Designing an antibody Fv against a bacterial cytoplasmic protein

The target, a bacterial cytoplasmic protein: MINHFEEAHRFSRFNRKSLESDSTCGCFYCIEIYHPEKIDDWADEDENTAICPYCGIDSVIGESSGYPITKEFLKSMHEVWF

The starting Fv: VH: EVKLEESGGGLVQPGRSMKLSCVASGFDFSEKWMNWVRQSPEKGLEWIAQILNYLKNYETYYSDSVKGRFTISRDDSKSSVYLQMKNLRSEDMGIYYCTWLRVLSQNWGQGTSVTVSS VL: DVVMTQTPLSLPVSLGDQASISCRSSQSLLRGSFYNYLHWYLQKPGQSPKLLIHRASYRASGVPDRFSGSGSGTDFTLKISRVEAEDLGVYFCSQFLVHPYTFGGGTKLELK

The predicted pose of the binder on its target:
């Protein structure tokens, strides 16, 4: 499902507002799943893009993306994007 | 305010051992992947070691130049990361930084100086 | 290993000059045909490195717009449109995506 994994990437940018209303997010670099409250660093002058609290990569997507936040999905995204 | 403070450096003879410490504050240290980076006039900036967090079972990685001689460790209850250096060589001389490397911002301390002199 | 090669090693300038620094990586830093995970740092005398540009072309917070980054894949450039005294120091490119993490050898920006 290359299209899903490629399309999901847009939800890793400028995602602060959507993540603040989510209960689940995941990082497709380090493949960890957690509550967005763990995020303590944000990209850009407006601080709108999440940085993974563990690995430090701008590769976080939340459940509000409409994509499954599972280790399997995140691993597949990893293979496309990393 | 994010703060990283390295210590434990100094003068050491070749073949001897030294342990560096780094104390962190102002962020959730236990969650972060931590690194040591050294800087020398001859080699510039050189990544040395990384230790992952508890979710990754504290897995460690080393550059080939220090593998087998250096050990990175952490104590999350003290918000500290350590570098045990054994069998020091002249090429290990430099300023050692602990750091949480990340895409948008790097938090670096001021470093601790290691001089290896016979 | 991803080898990072910077040129020039030394770049003498007058204040107000345009400056251009090159970094080549031995492997592509482009991921998924989208982002280049190449970062630029400035280290001023007596200080630790400070991030200038992340992901090849995005300025870090607080970095003046006279700094710009460009390039893709294996070839990257940092430009300073009008050098100021505060810009003097050593510039490093870097990657933290693939172990071992690696830095360029540095480019010293200095007054003529």
């Amino acid at each position: 499902m290359i299209n899903h994994f490629e399309e999901a990437h847009r939800f890793s940018r400028f995602n602060r507002k959507s993540l603040e209303s989510d209960s689940t997010c995941g990082c497709f670099y380090c493949i960890e799943i957690y509550h967005p409250e763990k995020i303590d660093d944000w990209a850009d002058e407006d601080e709108n893009t999440a940085i993974c609290p563990y690995c430090g990569i701008d590769s976080v997507i939340g459940e509000s993306s409409g994509y499954p936040i599972t280790k399997e999905f995140l691993k597949s995204m990893h293979e496309v994007w990393f | 305010e994010v703060k990283l403070e390295e210590s434990g450096g100094g003068l050491v003879q070749p073949g001897r051992s030294m342990k560096l410490s780094c104390v962190a504050s102002g962020f959730d240290f236990s969650e972060k992947w931590m690194n040591w980076v050294r800087q020398s006039p001859e080699k510039g900036l050189e990544w040395i070691a990384q230790i992952l967090n508890y979710l990754k079972n504290y897995e460690t990685y080393y550059s080939d130049s220090v593998k087998g001689r250096f050990t990175i460790s952490r104590d999350d209850s003290k918000s500290s990361v350590y570098l045990q250096m054994k069998n020091l060589r002249s090429e290990d001389m430099g300023i050692y930084y602990c750091t949480w490397l990340r895409v948008l911002s790097q938090n670096w301390g001021q470093g601790t100086s290691v001089t290896v002199s016979s | 290993d991803v080898v990072m090669t910077q040129t020039p090693l030394s770049l003498p300038v007058s204040l107000g000059d345009q400056a251009s620094i090159s970094c080549r990586s031995s492997q592509s830093l482009l991921r998924g045909s989208f982002y280049n995970y190449l970062h630029w740092y400035l280290q001023k005398p007596g200080q630790s490195p400070k991030l200038l540009i992340h992901r090849a072309s995005y300025r870090a917070s607080g970095v003046p717009d006279r700094f710009s980054g460009s390039g893709s894949g294996t070839d990257f450039t940092l430009k300073i449109s009008r050098v100021e005294a505060e810009d003097l120091g050593v510039y490093f490119c870097s990657q933290f995506l693939v172990h071992p993490y690696t830095f360029g050898g540095g480019t010293k920006l200095e007054l003529k």

The prefixes H: and L: mark the binder's heavy and light chains, and unprefixed residues belong to the target. Numbering is sequential along each chain and follows no antibody scheme. Every structure and binding outcome here is computed, and none is measured.

The site centers on a target loop running from Ile51 to Asp58. Around it lie the acidic Glu32, Asp40, Asp41 and Asp44, the aromatic Tyr29, Trp81 and Phe82, and a polar patch formed by His9 and Arg13. Each step edits the current lead, which at first is the starting Fv.

Step 1. Problem: What do H:Ser105Lys in CDR-H3 and L:Tyr35Asp in CDR-L1 do? Solution: They are predicted to strengthen binding, and both enter the current lead. The serine has no steady contact, whereas the lysine rests against Asp41 and forms a salt bridge with Glu47. L:Tyr35 only packs against His9 and Arg13, but aspartate hydrogen-bonds to the first and pairs with the charge of the second. Charge matching probably helps, though neither edit is tested alone.

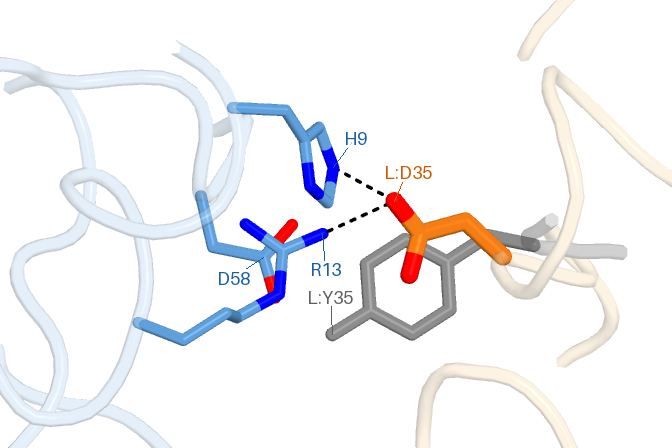
L:Tyr35Asp beside His9, Arg13 and Asp58, with the old side chain gray, the new one orange and target residues blue. Dashes in these pictures mark polar contacts in a single prediction; only those that persist from model to model count as bonds in the text.

Step 2. Problem: How do H:Leu55Glu and H:Lys56Gln, both in CDR-H2, fare? Solution: Predicted binding is much weaker, so the current lead stands. Leucine's packing against Glu32 and Tyr54 gives way to a negative charge near Glu32. Glutamine keeps the hydrogen bond to the Cys30 backbone but loses lysine's packing and its salt bridge to Glu32. Repulsion between the two glutamates is a likely contributor.

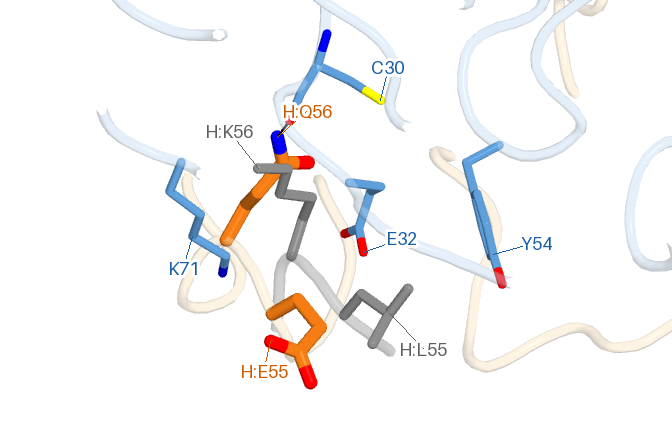
H:Leu55Glu and H:Lys56Gln with Cys30, Glu32 and Tyr54.

Step 3. Problem: What follows from H:Arg102His in CDR-H3 with L:Leu97Val in CDR-L3? Solution: The pair is inferior by the score and is dropped. Histidine keeps the Gly56 contact and adds Asp41 and Ile51. The shorter valine retains the backbone hydrogen bond to Tyr29 but loses Phe82, as does L:Tyr37. Poorer coverage of that ring may outweigh the gains.

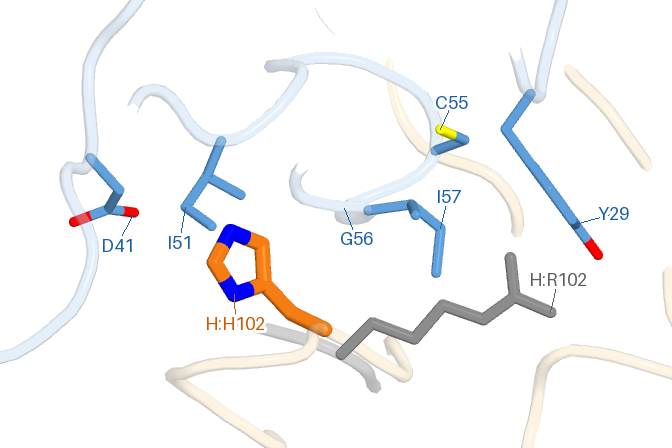
H:Arg102His near Asp41, Ile51 and Gly56.

Step 4. Problem: What is the effect of H:Asn53Lys in CDR-H2 and L:Ser61Gly in CDR-L2? Solution: They are predicted to weaken binding greatly and are not kept. The original residues only graze Tyr54 and Glu47, respectively. The edited Fv cannot be placed reliably on the target, so contacts offer no explanation.

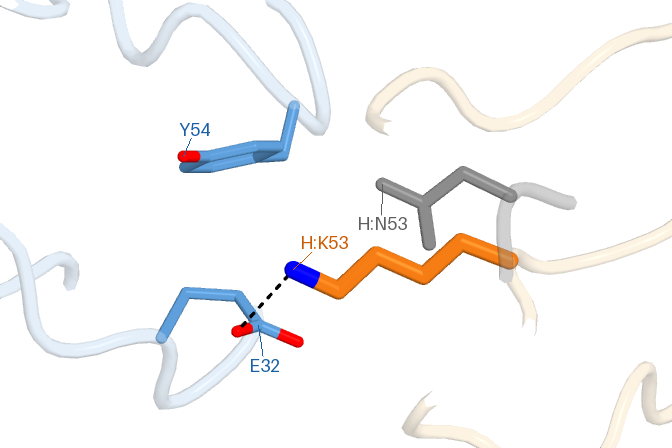
H:Asn53Lys with Glu32 and Tyr54.

Step 5. Problem: How does the design respond to H:Asn53Val with H:Trp100Phe in CDR-H3? Solution: This pair is predicted to be strongly deleterious and is discarded. Valine, like asparagine, hardly reaches Tyr54, and phenylalanine loses tryptophan's contact with Gly56. These small changes do not explain so large a drop. Both replacements of H:Asn53 accompany large losses, which hints at a role in loop shape, although neither is isolated.

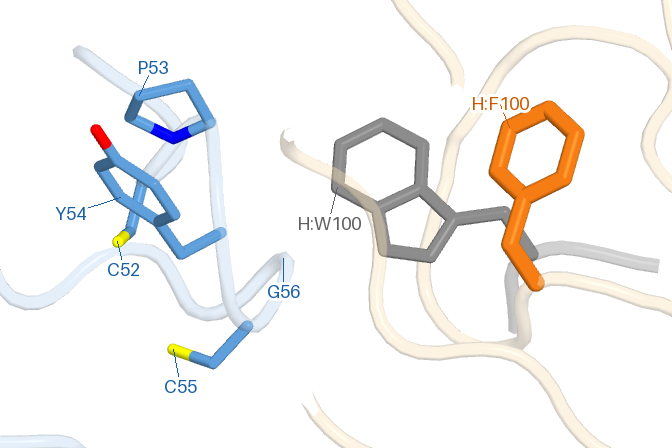
H:Trp100Phe beside the target stretch from Cys52 to Gly56.

Step 6. Problem: What happens when H:Lys56Gln is paired with H:Leu104Thr in CDR-H3? Solution: The result is superior by the score and becomes the current lead. Glutamine lies against Glu32, giving up the salt bridge and the Cys30 contacts. Threonine keeps Ala43 but releases Ile51, while neighboring H:Val103 gains Asp58. A small polar residue may suit these acidic surroundings, though the contacts do not clearly explain the gain. In hindsight, H:Leu55Glu is the likelier culprit in step 2.

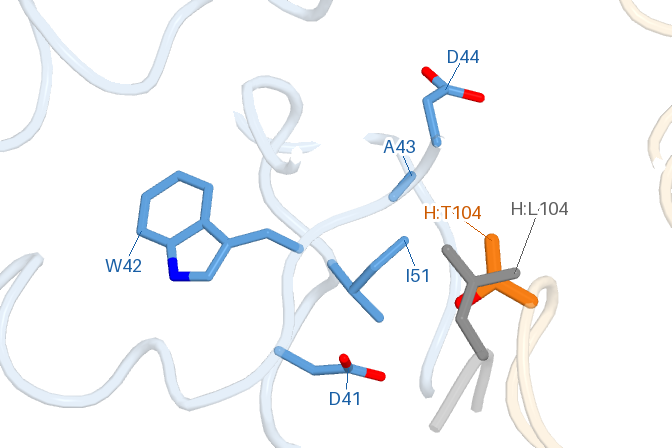
H:Leu104Thr among Asp41, Ala43, Asp44 and Ile51.

Step 7. Problem: What comes of H:Lys105Gly together with L:Arg55Leu in CDR-L2? Solution: They are predicted to diminish binding, and neither is retained. In the current lead, the lysine pairs with Asp41 and the arginine with Asp44 and Asp58. Glycine and leucine give up all these salt bridges, and a new hydrogen bond from H:Thr104 to Asp41 apparently cannot compensate.

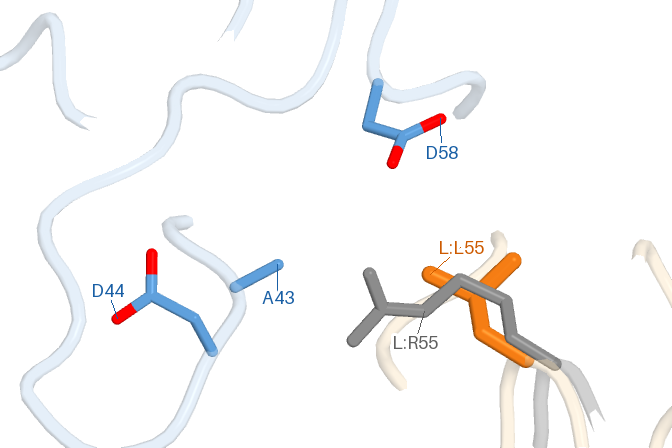
L:Arg55Leu with Ala43, Asp44 and Asp58.

Step 8. Problem: How do H:Leu101Tyr and H:Val103His in CDR-H3 compare with the current lead? Solution: They are far inferior by the score and are set aside. Either residue at H:101 only brushes Cys55 and Gly56. Histidine keeps valine's contact with Ile57 but loses Asp58 and the backbone hydrogen bond to Gly56. A larger, more polar side chain may keep the two backbones from pairing.

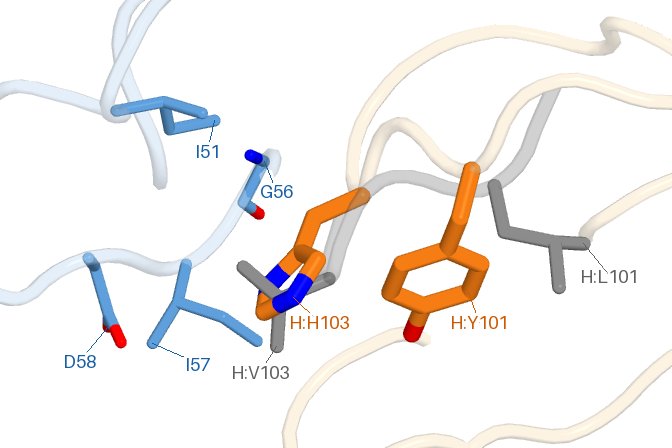
H:Val103His and H:Leu101Tyr near Ile51, Gly56, Ile57 and Asp58.

Step 9. Problem: What do H:Leu55His, L:Leu38Phe in CDR-L1 and L:Val98Ile in CDR-L3 do together? Solution: They are predicted to boost binding, and all three join the current lead. Histidine preserves the packing against Tyr54, and its polar ring adds a hydrogen bond to that residue. Neither light-chain position contacts the target steadily, before or after, but L:Tyr37 now reaches Ile57. The gain could be direct, indirect or both.

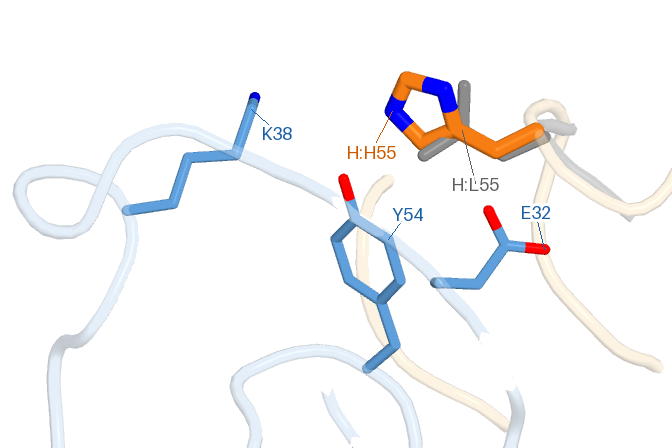
H:Leu55His with Glu32, Lys38 and Tyr54.

Step 10. Problem: What results from H:Val103Ile, L:Tyr58Ser in CDR-L2 and L:Leu97Ile? Solution: The set is predicted to be about neutral, so the current lead stays. Isoleucine at H:103 reproduces valine's contacts, including the backbone bond. L:Ile97 holds Tyr29 but loses Phe82, and serine forfeits only a marginal contact with Asp44. These positions seem to tolerate such changes.

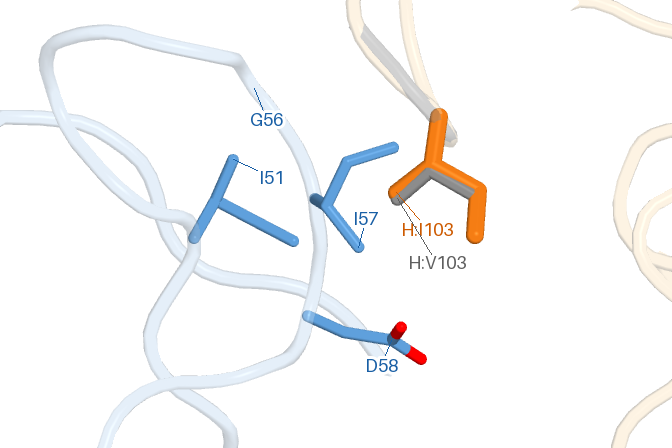
H:Val103Ile beside Ile51, Gly56, Ile57 and Asp58.

Step 11. Problem: How do H:Arg102Thr and the CDR-L1 edit L:Tyr37Leu fare? Solution: Predicted binding is weaker, and both are dropped. Threonine still touches Gly56 but lacks arginine's salt bridge to Asp41. Leucine covers Ile57 and Phe82 but has no hydroxyl for Asp58, and L:Asp35 loses its bonds to His9 and Arg13. Since the edited positions keep their packing, the missing polar contacts probably matter.

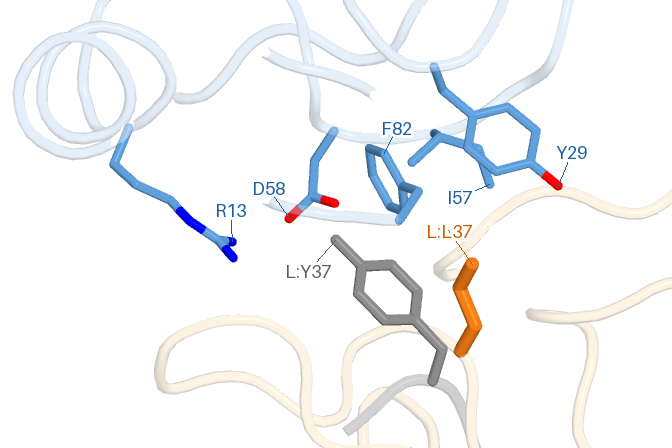
L:Tyr37Leu with Arg13, Ile57, Asp58 and Phe82.

Step 12. Problem: What is the effect of L:Gly32Pro and L:Asp35Asn in CDR-L1? Solution: The edits are predicted to be deleterious and are not carried forward. Proline packs against Trp81, which glycine scarcely reaches. Asparagine bonds to Asp58 in place of aspartate's links to His9 and Arg13. This suggests that the negative charge matters, though proline may also constrain the loop.

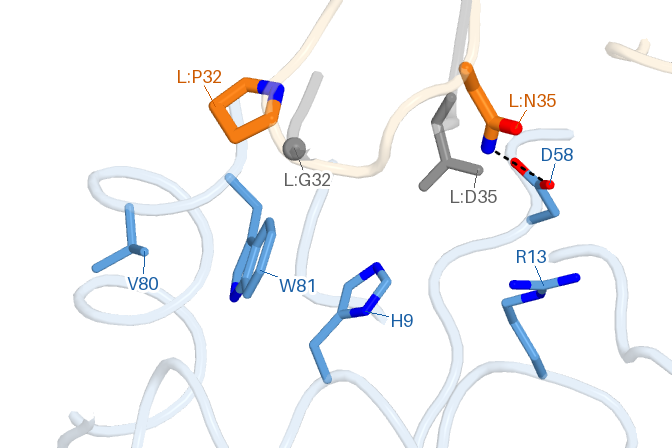
L:Asp35Asn and L:Gly32Pro near His9, Arg13, Asp58 and Trp81.

Step 13. Problem: What follows from H:Trp33Leu in CDR-H1, H:Val103Ile and L:Phe96Tyr in CDR-L3? Solution: They are predicted to diminish binding sharply, leaving the current lead in place. Leucine holds Tyr54 and Cys55 but does not span to Tyr29 and Cys30 as tryptophan does, and H:His55 loses its bond to Tyr54. Isoleucine keeps valine's contacts and adds packing against Ile51 and Gly56, while L:96 stays marginal. Because step 10 tolerates that isoleucine, the missing tryptophan ring is the main suspect.

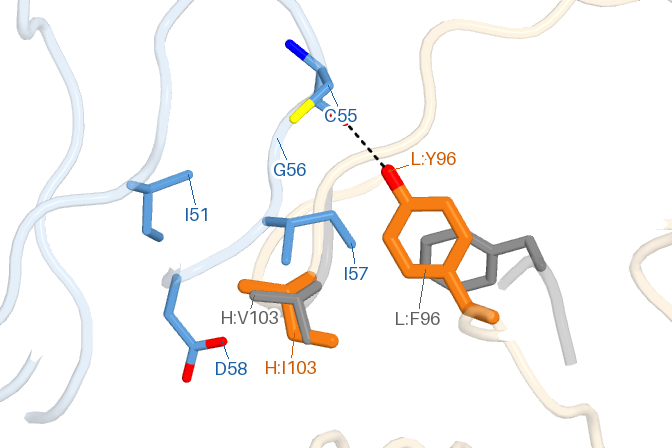
H:Val103Ile and L:Phe96Tyr with Ile51, Gly56, Ile57 and Asp58.

Step 14. Problem: How does L:Tyr37Leu perform alongside L:Leu97Lys? Solution: The design is inferior by the score and is not adopted. Leucine at L:37 keeps Phe82 but loses Ile57 and the Asp58 hydrogen bond. Lysine keeps the backbone bond to Tyr29 but no longer packs against that residue. As in step 11, L:Asp35 loses His9 and Arg13, so L:Tyr37 may help position it.

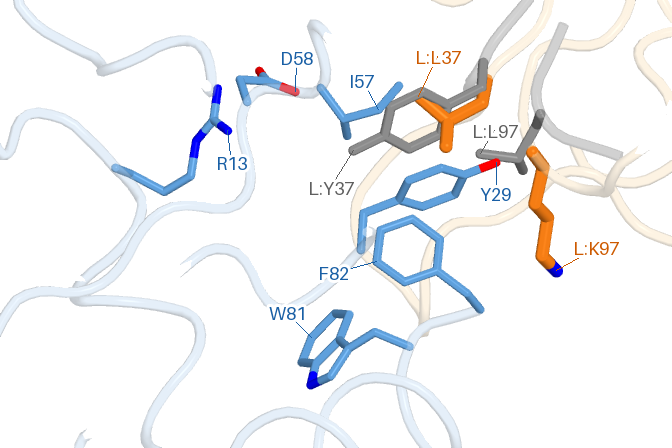
L:Tyr37Leu and L:Leu97Lys among Tyr29, Ile57, Asp58 and Phe82.

Step 15. Problem: What do H:Val103Trp and L:Arg55Lys do? Solution: They are predicted to weaken binding, and the current lead is unchanged. Tryptophan loses the Gly56 backbone bond and the packing against Ile57 and Asp58, probably because it is too bulky. Lysine keeps the salt bridge to Asp58, but it loses Asp44 and sits near the positive Arg13.

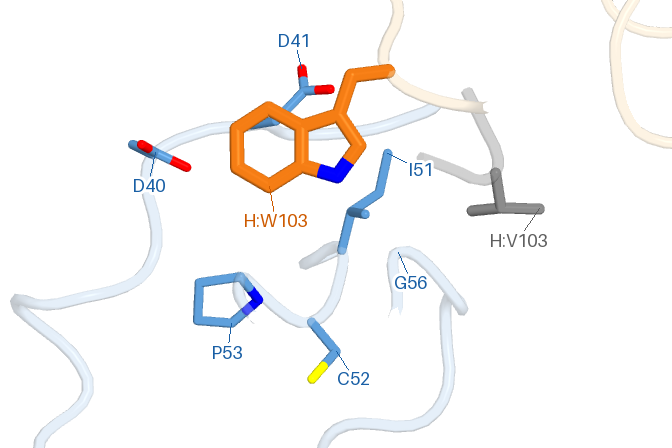
H:Val103Trp near Asp41, Ile51 and Gly56, with the old binder laid onto the new pose.

The best design is the lead from step 9, which carries H:Leu55His, H:Lys56Gln, H:Leu104Thr, H:Ser105Lys, L:Tyr35Asp, L:Leu38Phe and L:Val98Ile. Its predicted binding is much stronger than that of the start, and its interface is modelled with confidence.

Its sequence: VH: EVKLEESGGGLVQPGRSMKLSCVASGFDFSEKWMNWVRQSPEKGLEWIAQILNYHQNYETYYSDSVKGRFTISRDDSKSSVYLQMKNLRSEDMGIYYCTWLRVTKQNWGQGTSVTVSS VL: DVVMTQTPLSLPVSLGDQASISCRSSQSLLRGSFDNYFHWYLQKPGQSPKLLIHRASYRASGVPDRFSGSGSGTDFTLKISRVEAEDLGVYFCSQFLIHPYTFGGGTKLELK

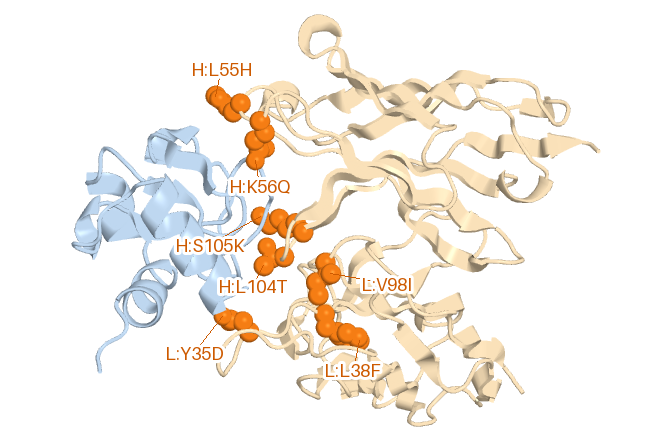
The final complex, with the target pale blue, the binder pale orange and side chains that differ from the start as orange spheres.

The predictions favor a binder that grips the central loop through backbone hydrogen bonds, from H:Trp33 to Tyr54 and from H:Val103 to Gly56. They prefer a broad aromatic ring at H:33 and valine or isoleucine at H:103. Around this core they favor matched charges, with H:Arg102 and H:Lys105 at Asp41, L:Arg55 at Asp44 and Asp58, and L:Asp35 at Arg13. The salt bridges from H:Glu31 to Lys38 and from H:Lys32 to Asp40 appear in both the starting and final designs, but no edit tests them. Rings that both pack and hydrogen-bond appear to suit H:55 and L:37, and an aliphatic side chain suits L:97.

Although the evidence comes from combined edits, the predictions argue against placing an acid near Glu32, putting a ring at H:103, shrinking H:Trp33, replacing H:Asn53 or L:Tyr37, and removing the charges that face Arg13, Asp41, Asp44 and Asp58.